Interviewer: The target is the alkaline proteinase inhibitor/outer membrane lipoprotein Omp19 domain-containing protein from Hyphomicrobium.

Target sequence: MTTSTITVRHIRPLVFAIVASSLFGATALHAEEPPFVGTWSLDPAQCTVGQENREAPLILAKDRYDQHESHCVFKSVQQVESDWNIAATCTTEGDELDYAFSLTVSGDTLTFTDSGGARDFLRCK

Starting antibody Fv: VH: QVQLVQSGAEVKKPGASVKVSCKASGYTYTGLAIHWVRQAPGQGLEWMGYIAPKSGYTKYNEKFKGKATMTSDTSASTAYMELSSLRSDDTAVYYCARMASVVIPWFFYWGQGTTVTVSS VL: DIVMTQSPSTLSASVGDRVTITCKASQSVYGLLAWYQQKPGKAPKLLISDASTLQSGVPSRFSGSGSGTEFTLTISSLQPDDFATYFCQQYGSDPETFGQGTKLEIK

Predicted complex (target, then binder):
């Protein structure tokens, strides 16, 4: 890894000083957010319901989700093919718990799966 | 396998109290609330409330405030519901139940039920 | 509290019939409704979640539909094993509440 070209040392910030790390991170630099990021609901009418209500949509970020009084921070996110296996620490009405689940996105459908079963959500626009 | 195993049937006189137990196994007990649901003879199901096992937080259906007291023993993975000042209309089957998961809120796991009979 | 009203309270039908049980909510619960089957002396068994999702191991003759305030459970061809009481449950608003039940009697 060098700002590599002696002949191109007049090239300022675009130089190889970052390139070796940028090539290793090329997929990360071009990586879009995980496909599960977004707002999801069982019914499109729920997409605008406020989080103070039980019927509020599921709000997923790359490192957390929030739905009503359930708040989860992801400790690990592992992709296996189209499945995203997540281990999280959650608070639900004041109790803290460890919680593991899987997310699968197919088009505008999110399947949320855990030890208790599966639930399909629709992407909010 | 998640299992909820309840204590046996109870026959009580009016004015007494009863404590029903619900022993959980097959999952991390402190992870999810234990709900209590009653079914009077020939009647539908009534949600009574829940206990969050780790914090001890309880939420009661207003109808059962003052009648039911829910507690938990985390070391025994056991939830309890005590009914006080029993009357004949407290005669019912009492179920403990757990929701499927944090995000999946329907009752998938049920105890076998505990029949409480209150008669003079 | 959201009142869940089932109809009919009792339904008599013959093997092979198509039967429909309805559940009406006093206000919208969106699609946040489950259906349970309960046989005498047994705990309820979940059949349908989120209005229309059939649970694993439940026969395909069971189906659910509806949203908002009106929901139906349909058995497309009634079998002897389907004699039971059926309950709906809403979980869209606190406190969650159940319908009063529909007793299905097979003639």
């Amino acid at each position: 890894m060098t700002t590599s070209t002696i002949t191109v040392r007049h090239i300022r910030p675009l130089v190889f000083a970052i390139v070796a790390s940028s090539l290793f991170g090329a997929t990360a630099l071009h990586a879009e957010e995980p496909p599960f990021v977004g707002t999801w609901s069982l019914d499109p009418a729920q997409c605008t319901v406020g989080q103070e209500n039980r019927e509020a949509p599921l709000i997923l970020a790359k490192d957390r989700y929030d739905q009503h009084e359930s708040h989860c921070v992801f400790k690990s996110v592992q992709q296996v093919e189209s499945d995203w296996n997540i281990a999280a620490t959650c608070t639900t009405e004041g109790d803290e718990l460890d919680y593991a689940f899987s997310l699968t996105v197919s088009g505008d459908t999110l399947t949320f799966t855990d030890s208790g079963g599966a639930r399909d959500f629709l992407r909010c626009k | 396998q998640v299992q909820l195993v309840q204590s046996g049937a109870e026959v009580k006189k009016p004015g007494a109290s009863v404590k029903v137990s619900c022993k959980a196994s097959g999952y991390t007990y402190t992870g999810l609330a234990i709900h209590w649901v009653r079914q009077a003879p020939g009647q539908g199901l009534e949600w009574m409330g829940y206990i969050a096992p780790k914090s001890g937080y309880t939420k009661y259906n207003e109808k059962f405030k003052g009648k039911a007291t829910m507690t938990s023993d985390t070391s025994a993975s056991t939830a309890y519901m005590e009914l006080s000042s029993l009357r004949s209309d407290d005669t019912a089957v009492y179920y403990c139940a757990r929701m499927a998961s944090v995000v999946i809120p329907w009752f998938f796991y049920w105890g076998q039920g505990t029949t409480v009979t209150v008669s003079s | 509290d959201i009142v869940m009203t089932q109809s009919p309270s009792t339904l008599s039908a013959s093997v092979g019939d198509r039967v429909t049980i309805t559940c009406k909510a006093s206000q919208s619960v969106y699609g946040l409704l489950a259906w349970y089957q309960q046989k005498p002396g047994k705990a309820p068994k979940l059949l349908i979640s989120d209005a229309s999702t059939l649970q694993s191991g439940v026969p395909s003759r069971f189906s659910g539909s509806g949203s908002g305030t009106e929901f139906t459970l349909t058995i497309s061809s009634l079998q002897p094993d389907d004699f039971a009481t059926y309950f709906c449950q809403q979980y869209g608003s606190d406190p969650e509440t159940f319908g009063q039940g529909t007793k299905l009697e097979i003639k």

Designer: All structures and outcomes here are computed predictions, and none is confirmed by experiment.

Interviewer: Numbering each chain sequentially, with H: and L: for the binder's heavy and light chains, what does L:Gly31Leu do?

Designer: This CDR-L1 glycine has no steady contact with the target. The swap is predicted to strengthen binding, so the mutant becomes the best design so far. Leucine rests against target Leu42 and Asp43, probably helping by covering nonpolar surface. Elsewhere, H:His35 gains a hydrogen bond to target Glu93, and L:Glu96 meets target Arg54.

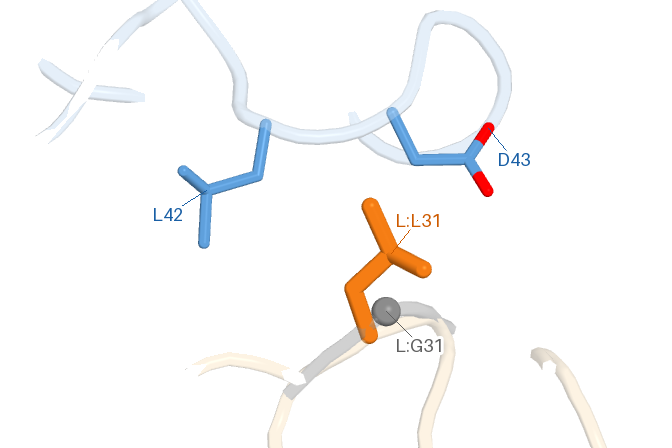
L:Gly31Leu beside target Leu42 and Asp43, with the old side chain gray, the new one orange and target residues blue. In every panel, a dashed line is a polar contact in that particular model; some don't hold up in repeat predictions, and the text doesn't count them.

Interviewer: What about H:Val102Ile, in CDR-H3?

Designer: The valine sits against target Cys90, Thr92, Leu97 and Tyr99. The swap is predicted to be harmless but no help, so valine stays. Isoleucine keeps these contacts except Leu97, suggesting that this largely nonpolar patch accepts an extra carbon without rewarding it.

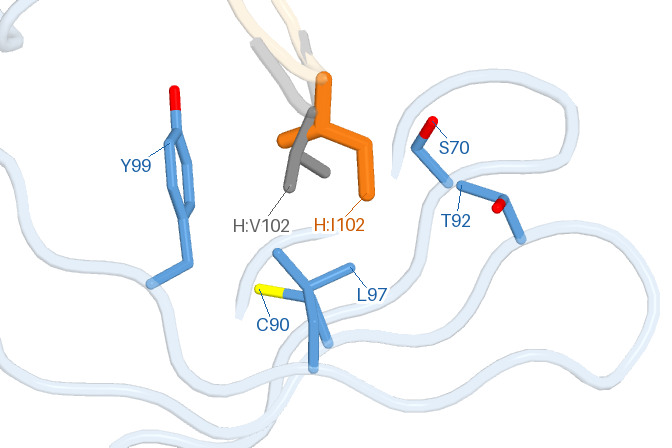
H:Val102Ile among target Cys90, Thr92, Leu97 and Tyr99.

Interviewer: How does L:Asp50Ser fare?

Designer: In CDR-L2, the aspartate forms a salt bridge with target Arg119. Predicted affinity falls sharply, and aspartate is kept. The mutant cannot be placed reliably on the target, so its contacts are unknown, but a short, neutral serine presumably cannot replace the charge pairing.

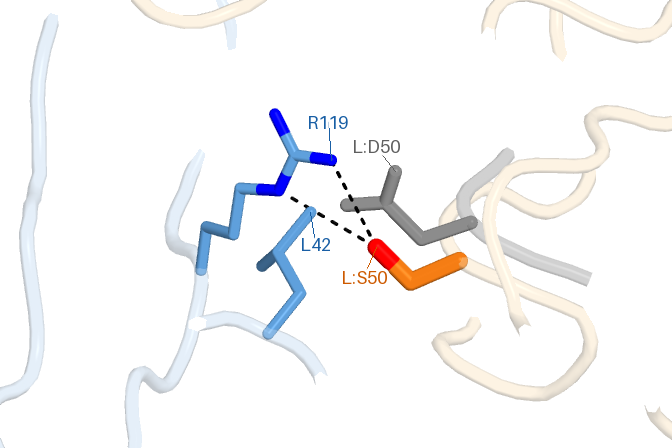
L:Asp50Ser with target Leu42 and Arg119.

Interviewer: And H:Ala52Val, in CDR-H2?

Designer: The alanine lies against target Gly94 and Asp95. Valine is predicted to destabilize the complex greatly and is dropped. No dependable binding geometry emerges. My inference is that a side chain branching so near the backbone crowds a close approach to the target.

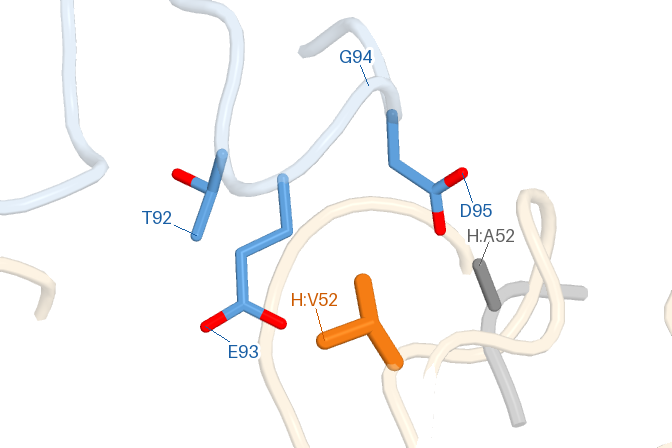
H:Ala52Val beside target Thr92, Glu93, Gly94 and Asp95.

Interviewer: What happens with L:Leu31Tyr?

Designer: The leucine carried forward touches target Leu42 and Asp43. Replacing it brings a large predicted loss, so it stays. The mutant's placement is too uncertain to read contacts from. Perhaps leucine fills a space that glycine leaves empty and a rigid aromatic ring overfills.

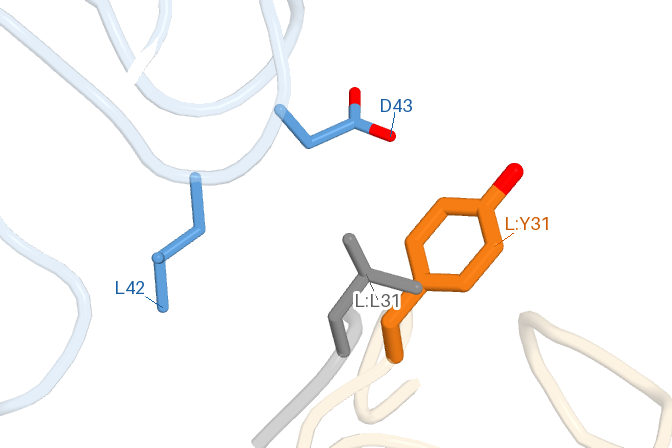
L:Leu31Tyr next to target Leu42 and Asp43.

Interviewer: In CDR-H1, what comes of H:Gly31Arg?

Designer: The glycine only grazes target Thr92, Asp95, Glu96 and Leu97. The swap is predicted to weaken binding and is set aside. Arginine hydrogen-bonds to the backbone of target Asp98, but H:Leu32 loses target Leu97, while H:Ala33 and H:His35 lose target Glu93. Accommodating it seems to cost more than the contacts gained here and elsewhere repay.

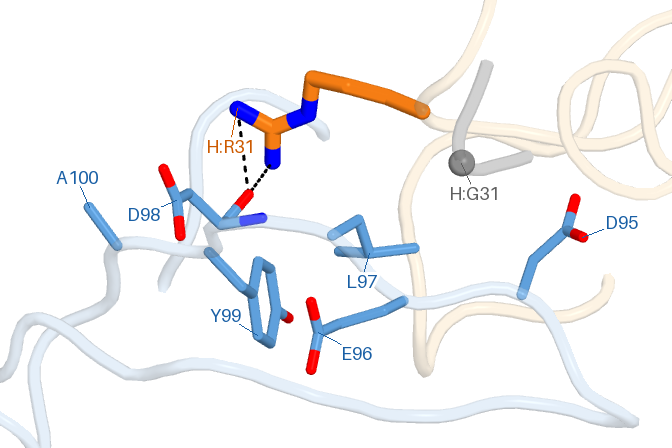
H:Gly31Arg along the target stretch from Asp95 to Ala100.

Interviewer: What does H:Pro53Arg do?

Designer: This CDR-H2 proline makes only glancing contact with target Asp95. Predicted affinity rises, and the mutant is now the best design so far. The arginine hydrogen-bonds to that aspartate through its own backbone. Proline lacks an amide hydrogen, so freeing the backbone may matter more than adding charge. H:Tyr29 also gains contact with target Leu97 and Tyr99 and a hydrogen bond to target Ser115.

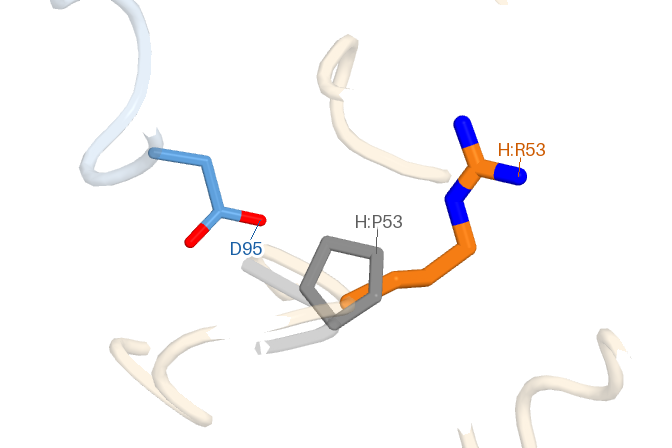
H:Pro53Arg beside target Asp95.

Interviewer: On that background, how does H:Ala52Lys do?

Designer: The alanine still nestles against target Gly94 and Asp95. Lysine is predicted to be harmful, so alanine remains. The lysine hydrogen-bonds to target Thr92 and lies along Glu93 and Asp95, but H:Ala33 and H:His35 lose their hydrogen bonds to target Glu93, although H:Tyr50 gains one. Space looks tight here, with flexible lysine perhaps easier to accommodate than branched valine.

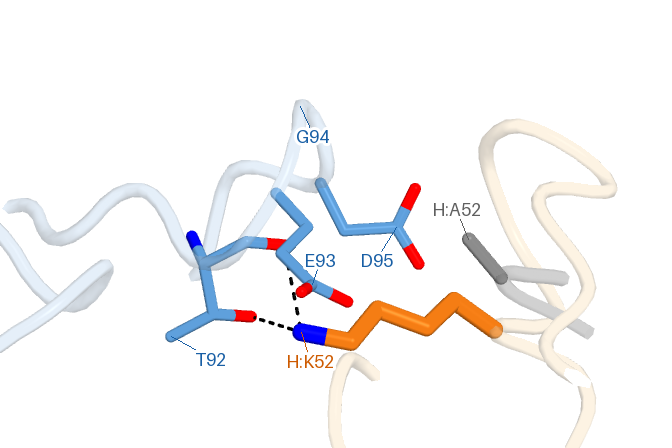
H:Ala52Lys with target Thr92, Glu93, Gly94 and Asp95.

Interviewer: What about L:Gly92Tyr, in CDR-L3?

Designer: The glycine just brushes target Arg54 and Glu55. The swap is predicted to weaken binding severely and is not kept. Tyrosine leans on target Glu55 and hydrogen-bonds to it, while L:Tyr30 and L:Leu32 lose that residue. Contact with target Leu42 passes from L:Leu31 to L:Leu32. The ring probably pushes CDR-L1 out of position.

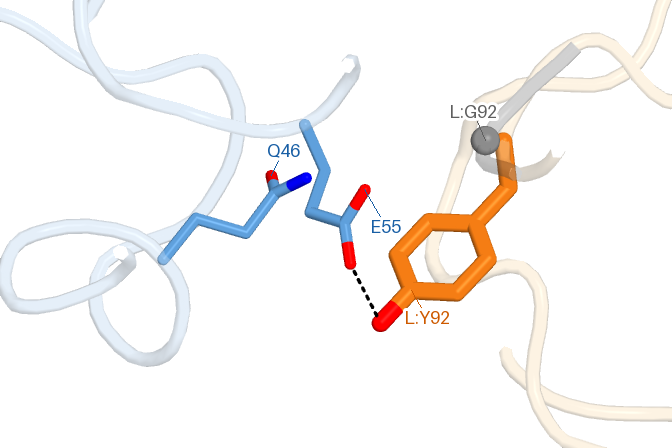
L:Gly92Tyr near target Gln46 and Glu55.

Interviewer: And H:Met99Lys, in CDR-H3?

Designer: The methionine hardly engages target Arg54 and Glu93. Lysine gives a large predicted gain, making this the best design so far. It forms a salt bridge with target Glu93, which apparently outweighs having the positive Arg54 nearby. H:Ser101, H:Pro105 and L:Asp50 also settle against target Tyr99, Arg119 and Leu42, respectively, though H:Tyr29 loses its bond to target Ser115.

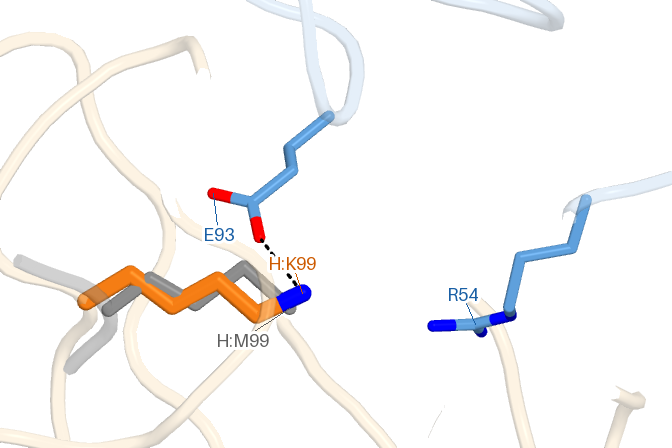
H:Met99Lys with target Arg54 and Glu93.

Interviewer: How does L:Tyr30Pro compare?

Designer: This CDR-L1 tyrosine covers target Asp43, Ala45, Gln46 and Glu55. Predicted affinity is about unchanged, and tyrosine is retained. Proline touches all of these but Ala45, so the aromatic ring appears dispensable.

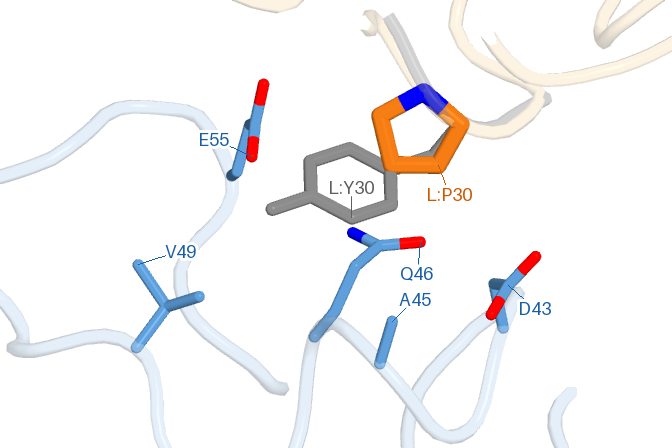
L:Tyr30Pro beside target Asp43, Ala45, Gln46 and Glu55.

Interviewer: What is the effect of H:Ser101Arg?

Designer: The CDR-H3 serine touches target Tyr99 and hydrogen-bonds to target Asp114. Arginine is predicted to be very harmful, so serine stays. The new side chain makes a salt bridge with target Asp114 and bonds to the backbone of Gly117, but comes close to target Arg119. Among other shifts, H:Lys99 loses its salt bridge to target Glu93. Repulsion and a displaced loop plausibly outweigh the new bonds.

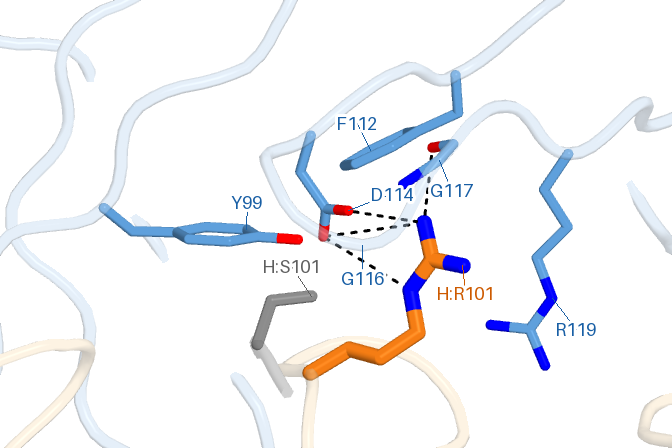
H:Ser101Arg among target Tyr99, Asp114, Gly117 and Arg119.

Interviewer: What happens with H:Lys99Asn?

Designer: The lysine pairs with target Glu93, close to target Arg54. Predicted affinity drops steeply, and lysine is kept. Asparagine still hydrogen-bonds to the glutamate and avoids the like charge. Since both it and methionine trail lysine by far, a positive charge reaching target Glu93 is probably what counts.

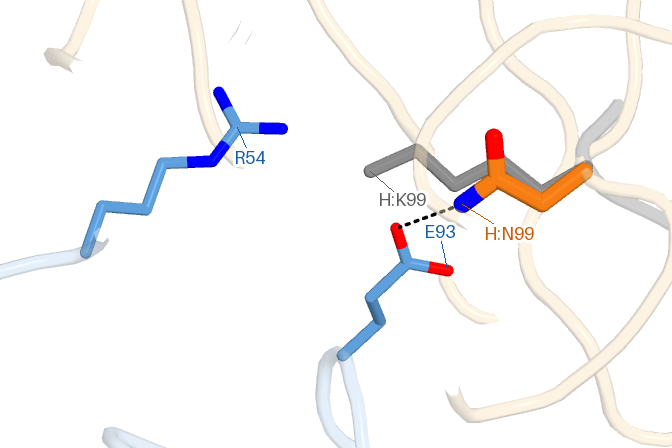
H:Lys99Asn with target Arg54 and Glu93.

Interviewer: And H:Val102Arg?

Designer: The valine occupies the patch formed by target Cys90, Thr92, Leu97 and Tyr99. The swap is predicted to destabilize the complex strongly and is rejected. Arginine touches the same residues, but H:Tyr29 and H:Leu32 lose target Leu97, and H:Tyr29 also loses target Tyr99. Unlike isoleucine, it likely buries an unpaired charge and crowds out its neighbours.

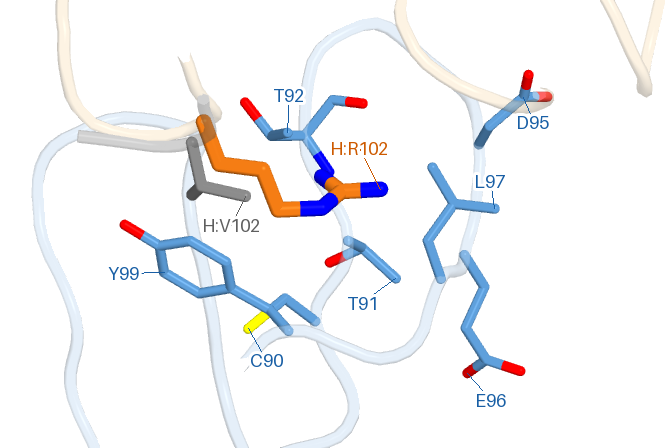
H:Val102Arg among target Cys90, Thr92, Leu97 and Tyr99.

Interviewer: What does H:Pro105Gln do?

Designer: This CDR-H3 proline rests on target Arg119. The swap is predicted to be neutral, so proline remains. Glutamine hydrogen-bonds to that arginine, and H:Val103 now lies against it too, which may offset the lost proline contact.

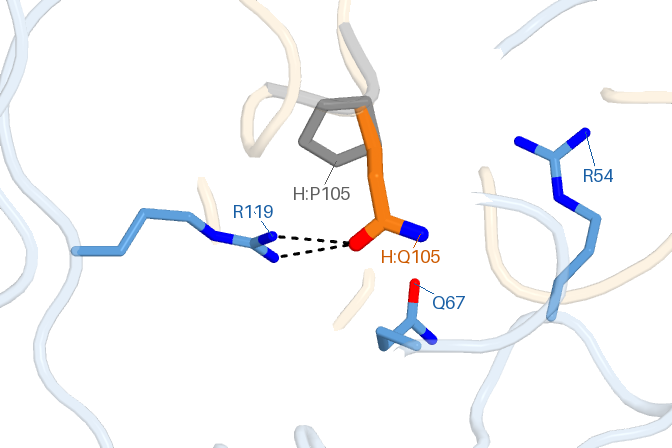
H:Pro105Gln near target Arg54, Gln67 and Arg119.

Interviewer: Which design ranks highest overall?

Designer: The one carrying L:Gly31Leu + H:Pro53Arg + H:Met99Lys, with a confidently modelled interface and a large predicted gain over the start.

Its sequence: VH: QVQLVQSGAEVKKPGASVKVSCKASGYTYTGLAIHWVRQAPGQGLEWMGYIARKSGYTKYNEKFKGKATMTSDTSASTAYMELSSLRSDDTAVYYCARKASVVIPWFFYWGQGTTVTVSS VL: DIVMTQSPSTLSASVGDRVTITCKASQSVYLLLAWYQQKPGKAPKLLISDASTLQSGVPSRFSGSGSGTEFTLTISSLQPDDFATYFCQQYGSDPETFGQGTKLEIK

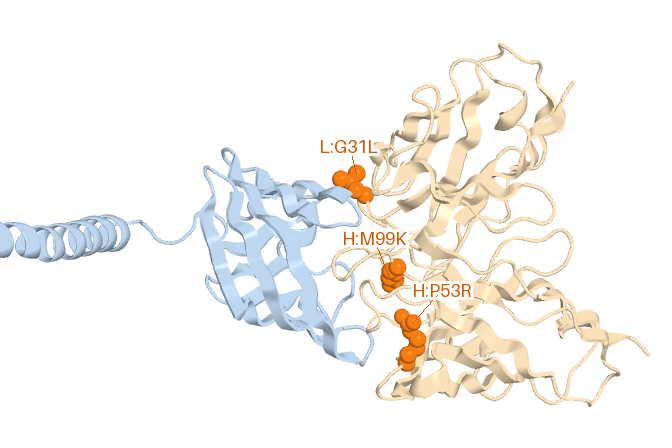
The whole final complex, with the target pale blue, the binder pale orange and the side chains from L:Gly31Leu + H:Pro53Arg + H:Met99Lys as orange spheres.

Interviewer: So what does this target want from a binder?

Designer: The predictions favor well-placed opposite charges: lysine at H:99 for target Glu93, and aspartate at L:50 for target Arg119. L:Asp94 and L:Glu96 also pair with target Arg54, though no mutant tests them. Around target Gly94 and Asp95, the preference is for a close-fitting CDR-H2, with a small alanine at H:52 and a backbone able to donate a hydrogen bond at H:53.

Medium-sized aliphatic side chains suit the nonpolar patches: valine or isoleucine at H:102 against target Cys90 and Tyr99, and leucine at L:31 against target Leu42. L:30 and H:105 look more forgiving, each tolerating the swap tried.

The predictions disfavor neutralizing H:Lys99 or L:Asp50, adding bulk at H:31, H:52 or L:92, putting tyrosine at L:31, and putting arginine at H:101 or H:102. They favor keeping the neighbours' contacts intact over adding a hydrogen bond or salt bridge that displaces them.